Researcher: Which surface does this nanobody cover on its target, a cupin from Pseudonocardiales?

Target: MYTVTTDDQSQQQVDALPAEALAPFAEARATLEVAPWNGAPYHKHRPDSPMRALTFGPAGQGDIVYLILDDRRRVDMLVVVWLS

Starting binder: QVQLVESGGGSVQAGGSLRLSCAASGVTEDIWIMGWFRQAPGKQREFVAAIRVVTGGTYYADSVKGRFTITRDNAKNTMYLQMDSLKPEDTAVYYCNAKSLSSPRDLGSYWGQGTQVTVSS

Modeller: It covers largely hydrophobic strands and the loops beside them. Every structure and effect here comes from computation, not experiment. Mutations are always in the binder, and each variant is compared with the parent sequence, the best design so far.

Researcher: Which way does affinity move with asparagine in place of Asp30, histidine in place of Arg52, alanine in place of Val54 and isoleucine in place of Leu101?

Modeller: Sharply downward, in the prediction. No reliable pose emerges. The parent's Arg52 forms a salt bridge with target Asp63, which histidine probably cannot keep, but no single mutation can be blamed.

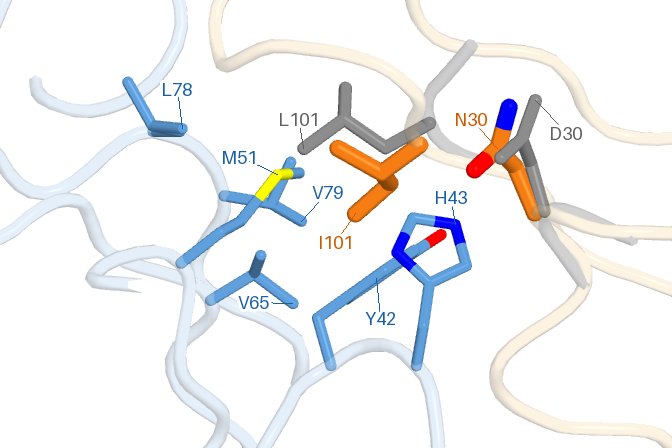
Isoleucine in place of Leu101 and asparagine in place of Asp30, overlaid on the parent's pose, with old side chains gray, new ones orange and target residues, including Tyr42 and His43, blue. Dashes in these pictures mark polar contacts in a single prediction; only those that persist from model to model count as bonds in the text.

Researcher: What do serine in place of Ala50, glutamine in place of Thr55, valine in place of Leu101 and proline in place of Leu107 do to affinity?

Modeller: They greatly lower predicted affinity. Gln55 adds a hydrogen bond, but position 101 loses target Met51, Val65 and Leu78, and Ser50 only grazes target Leu83. Lost hydrophobic packing may outweigh the gain.

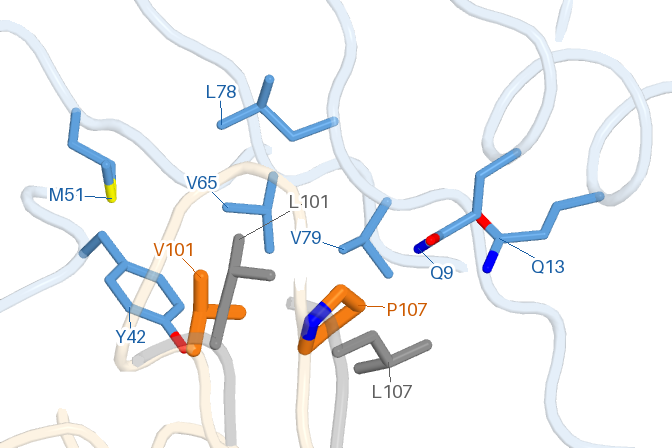
Valine in place of Leu101 and proline in place of Leu107, with target Gln9, Tyr42 and Val79.

Researcher: What is the net effect of alanine in place of Val54 alone?

Modeller: A large predicted loss in binding. Valine rests against target His43 and Lys44, whereas alanine only brushes that loop, suggesting that it is too small.

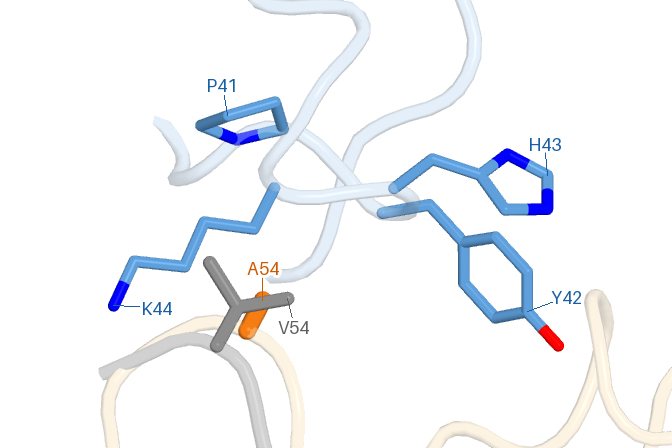
Alanine in place of Val54, with target His43 and Lys44.

Researcher: Does the variant with arginine in place of Asp106 lose affinity?

Modeller: No, it gains predicted affinity and becomes the parent sequence. Aspartate has no lasting contact and arginine only grazes target Gln9, so the benefit may be indirect. Binder Arg52 and Arg105 gain hydrogen bonds to target Gly62 and Gln9 respectively, although some hydrophobic packing goes.

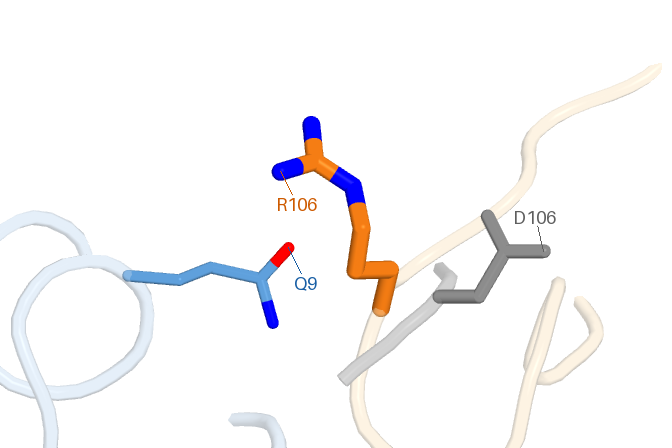
Arginine in place of Asp106, with target Gln9.

Researcher: Does binding strengthen or weaken with isoleucine in place of Thr55, alanine in place of Tyr59, and lysine in place of both Ser100 and Arg106?

Modeller: It is predicted to weaken greatly. Tyr59 lies across target Ala59, Gly60, Gln61 and Leu83, while alanine reaches only the glycine. Binder Asp30 also loses its hydrogen bonds, and both losses may contribute.

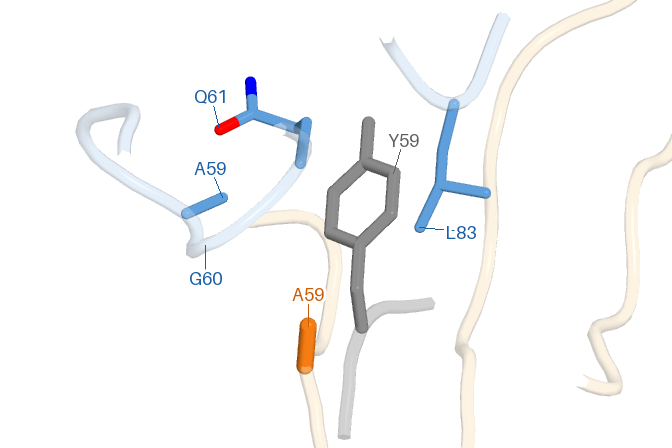
Alanine in place of Tyr59, with target Ala59, Gly60, Gln61 and Leu83.

Researcher: How is recognition affected by leucine in place of Val54, serine in place of Tyr59, tyrosine in place of Leu101 and phenylalanine in place of Leu107?

Modeller: Predicted recognition suffers badly. The new rings find hydrophobic partners, including target Val79. Ser59 hydrogen-bonds to the target backbone but gives up target Gln61 and Leu83, and hydrogen bonds disappear elsewhere.

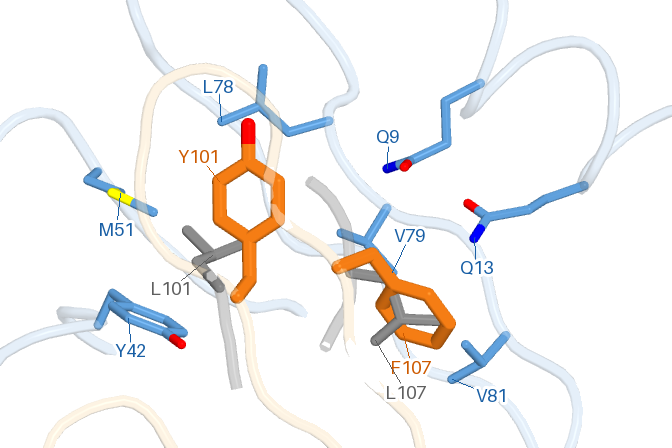
Tyrosine in place of Leu101 and phenylalanine in place of Leu107, with target Met51, Val79 and Val81.

Researcher: Where does affinity go with isoleucine in place of Tyr59?

Modeller: Downward, the prediction says. Of tyrosine's partners, isoleucine keeps only target Gln61, suggesting that this loop suits a broad ring better than a branched chain.

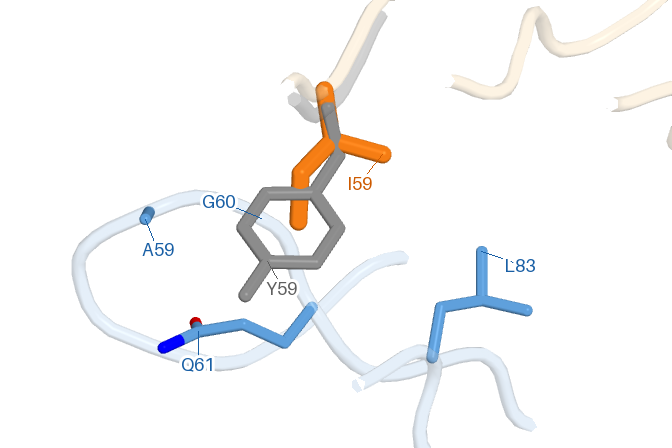
Isoleucine in place of Tyr59, with target Gly60, Gln61 and Leu83.

Researcher: What does asparagine in place of Asp30 do by itself?

Modeller: Nothing meaningful to predicted affinity, so the parent sequence stays. Asparagine keeps the backbone hydrogen bond to target Tyr42 and rests against target His43 instead of bonding to it. The charge appears dispensable.

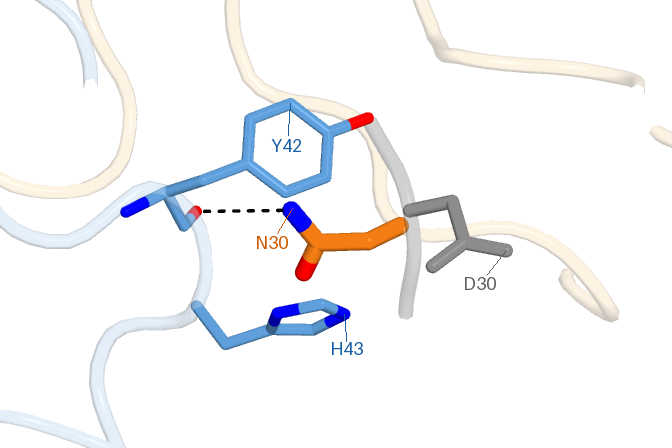
Asparagine in place of Asp30, with target Tyr42 and His43.

Researcher: What is the net effect of tyrosine in place of both Arg52 and Leu107, leucine in place of Val54 and valine in place of Leu101?

Modeller: A large loss in computed binding. Tyrosine cannot replace Arg52's salt bridge to target Asp63, but without a trustworthy pose that explanation is tentative.

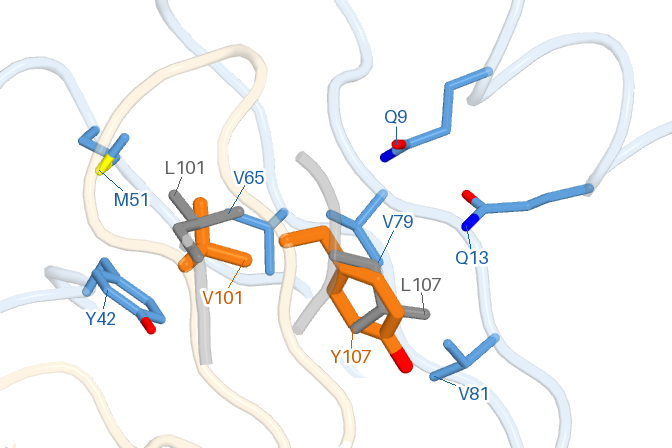
Valine in place of Leu101 and tyrosine in place of Leu107, with target Gln9, Tyr42 and Val79.

Researcher: Is affinity lost with alanine in place of Val54, aspartate in place of Ser100, isoleucine in place of Leu101 and glutamate in place of Arg106?

Modeller: Yes, predicted affinity falls. Ile101 adds target Val65 and Val79, but Ala54 loses target His43, and the new acids hardly reach the target. Ala54, harmful alone earlier, is a plausible cause.

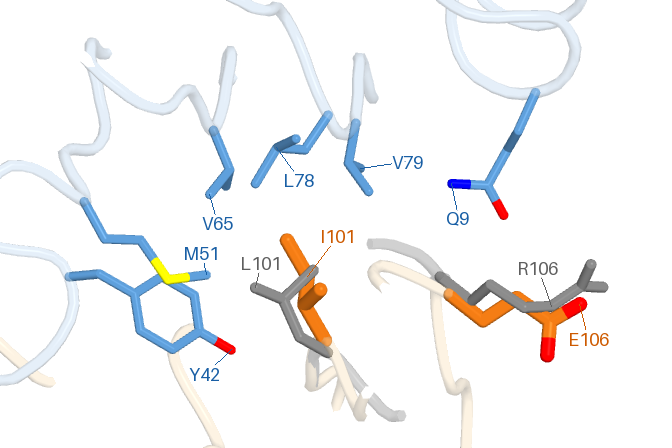
Isoleucine in place of Leu101 and glutamate in place of Arg106, with target Gln9, Val65 and Val79.

Researcher: Does phenylalanine in place of Trp32 strengthen or weaken binding?

Modeller: Neither; predicted binding stays about the same, and the parent sequence is kept. The smaller ring retains target Tyr42 and Val65 while losing target Val79, Val81 and a hydrogen bond to target Asp63, so tryptophan's extra reach seems unnecessary.

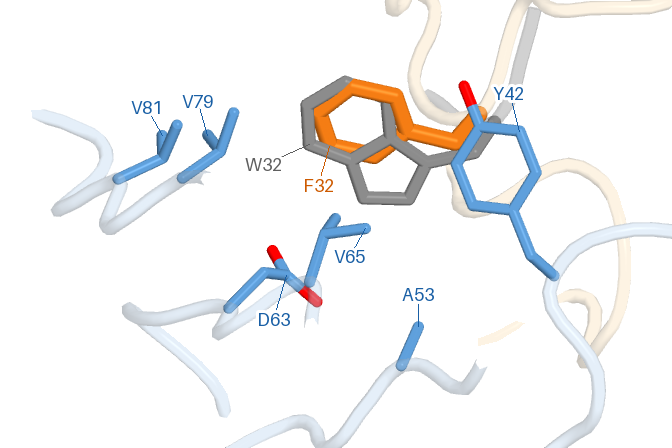
Phenylalanine in place of Trp32, with target Tyr42, Asp63 and Val65.

Researcher: How does recognition respond to proline in place of Asp30, leucine in place of Val54, glycine in place of Ser100 and serine in place of Leu107?

Modeller: It is predicted to suffer greatly. There is no dependable pose to explain why. Proline and glycine could disturb the binder's loops, and serine lacks the hydrophobic bulk that Leu107 sets against target Val79.

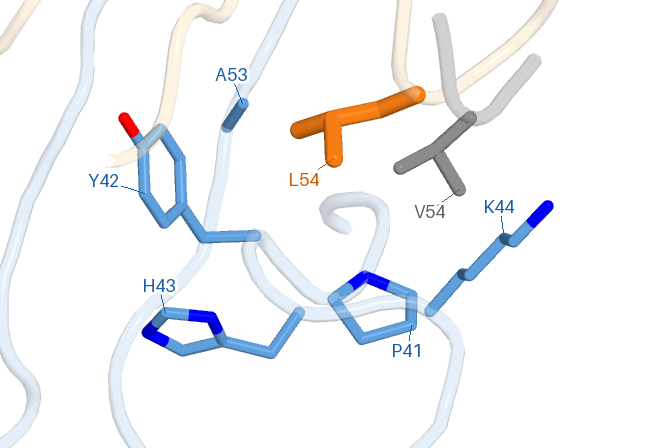
Leucine in place of Val54, with target Tyr42, His43 and Lys44.

Researcher: Which way does affinity move with phenylalanine in place of Asp30, serine in place of Tyr59, aspartate in place of Leu101 and alanine in place of Arg106?

Modeller: Steeply downward, as modelled. The pose is uncertain, but a charge where Leu101 meets target Tyr42 and Met51 could be costly, as could removing the Tyr59 ring.

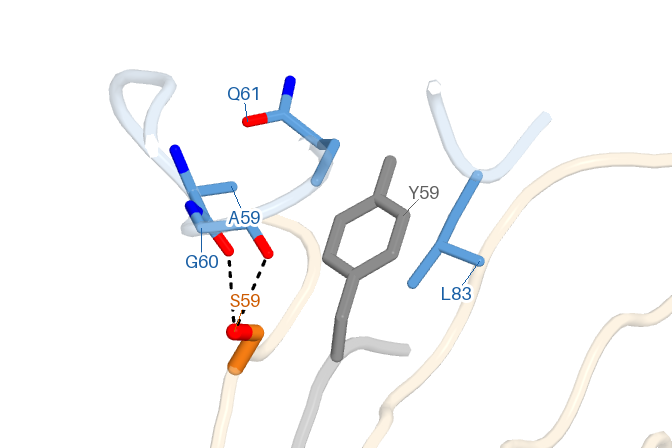
Serine in place of Tyr59, with target Gly60, Gln61 and Leu83.

Researcher: What do glycine in place of Asp30, threonine in place of Val54, asparagine in place of Thr58 and arginine in place of Ser100 do to affinity?

Modeller: They lower expected affinity substantially. Gly30 lets go of target Tyr42 and His43, the more polar Thr54 only skims that loop, and binder Leu101 loses its backbone hydrogen bond there. A looser hold on the loop is the likely reason.

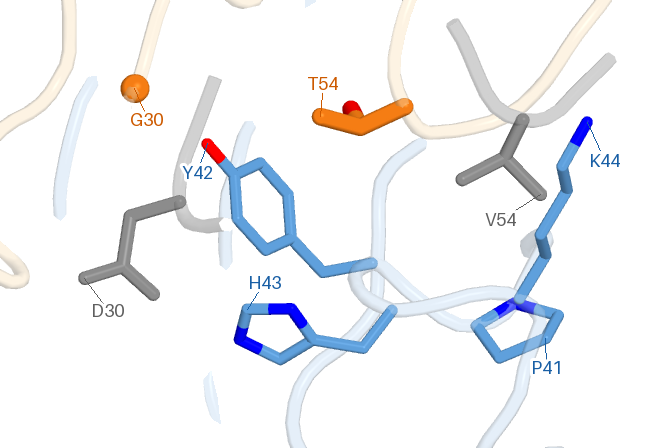
Threonine in place of Val54 and glycine in place of Asp30, with target Tyr42, His43 and Lys44.

Researcher: What is the net effect of phenylalanine in place of Trp32, valine in place of Leu101, aspartate in place of Ser102 and tyrosine in place of Arg105?

Modeller: A predicted gain in binding, making this the parent sequence. Tyr105 trades a salt bridge with target Asp76 for packing against target Met51. Val101 adds target Val65 and Val79, the latter vacated by Phe32, while Asp102 makes no lasting contact. Better hydrophobic fit may explain it, but the credit belongs to the set.

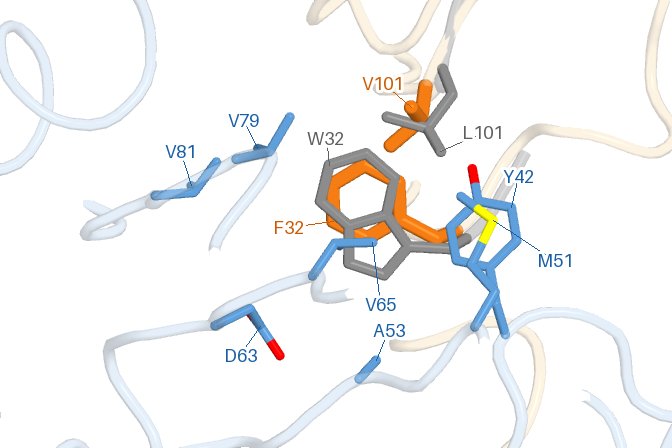
Phenylalanine in place of Trp32 and valine in place of Leu101, with target Tyr42, Met51, Val65 and Val79.

Researcher: Is affinity lost with valine in place of Phe32, tyrosine in place of Ile33, tryptophan in place of Val101 and isoleucine in place of Tyr105?

Modeller: Yes, the predicted loss is large. No convincing pose results. Phe32 and Val101 share target Tyr42 and Val65, so shrinking one and enlarging the other may spoil their fit.

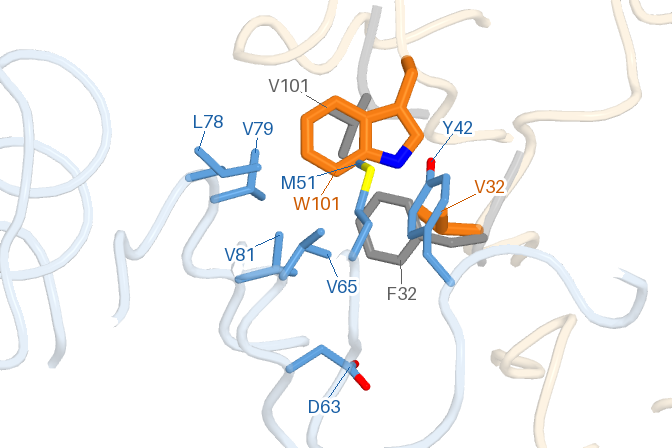
Tryptophan in place of Val101 and valine in place of Phe32, overlaid on the parent's pose, with target Tyr42 and Val65.

Researcher: Does binding strengthen or weaken with tyrosine in place of Glu29, valine in place of Ile31, asparagine in place of Ser100 and histidine in place of Leu107?

Modeller: It is predicted to weaken severely. Position 29 loses its backbone hydrogen bond to target His43. His107 bonds to target Gln9 but leaves target Val81, and binder Tyr105 loses its own bond to that glutamine.

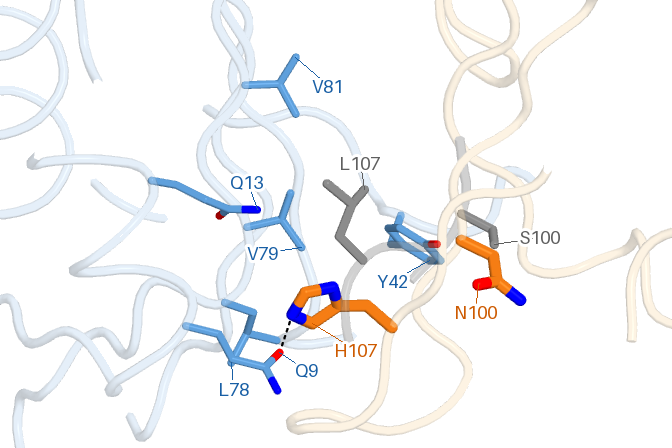
Histidine in place of Leu107 and asparagine in place of Ser100, with target Gln9, Tyr42 and Val81.

Researcher: How is recognition affected by leucine in place of Ile31, histidine in place of Tyr59, methionine in place of Lys99 and proline in place of Arg106?

Modeller: Modelled recognition suffers greatly. His59 gains hydrogen bonds to the target backbone, and position 99 shifts from target Val81 to Leu83. Pro106 loses target Gln9, and neighbouring Tyr105 loses its bond there and its contact with target Met51, perhaps because proline reshapes the binder's loop.

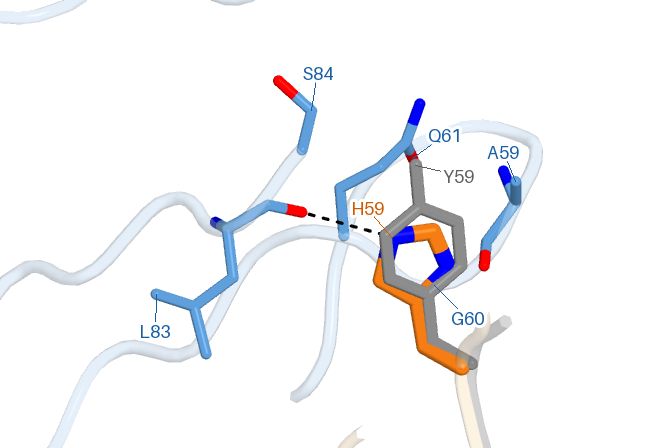
Histidine in place of Tyr59, with target Ala59, Gln61 and Leu83.

Researcher: Which design is best overall?

Modeller: The one with phenylalanine in place of Trp32, valine in place of Leu101, aspartate in place of Ser102, tyrosine in place of Arg105 and arginine in place of Asp106. Its predicted binding is far better than the starting design's, and its interface is confidently modelled.

Final binder: QVQLVESGGGSVQAGGSLRLSCAASGVTEDIFIMGWFRQAPGKQREFVAAIRVVTGGTYYADSVKGRFTITRDNAKNTMYLQMDSLKPEDTAVYYCNAKSVDSPYRLGSYWGQGTQVTVSS

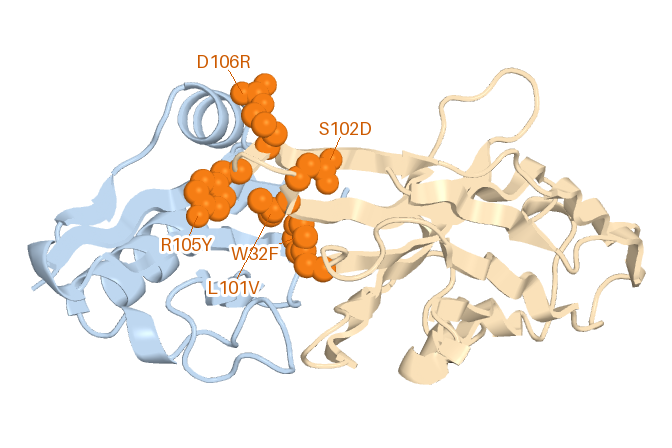
The final complex, with the target pale blue, the binder pale orange and the mutated side chains as orange spheres.

Researcher: What does this target want from a binder?

Modeller: The predictions favor hydrophobic cover over target Tyr42, Met51, Val65, Leu78, Val79 and Val81. The binder supplies it with an aromatic ring at 32, a modest aliphatic side chain at 101, tyrosine at 105 and leucine at 107, although those last choices are supported only in combination.

Around that patch, they favor binder Val54 against target Lys44, Tyr59 across the loop around target Gly60, and arginine over aspartate at 106. Position 30 accepts aspartate or asparagine. Keeping Arg52 paired with target Asp63 looks prudent, as does preserving the backbone hydrogen bonds to target Gln9, Tyr42 and His43.

They argue against shrinking Val54 or removing the Tyr59 ring and, less certainly, against charge or great bulk at 101 and new proline or glycine in the contacting loops.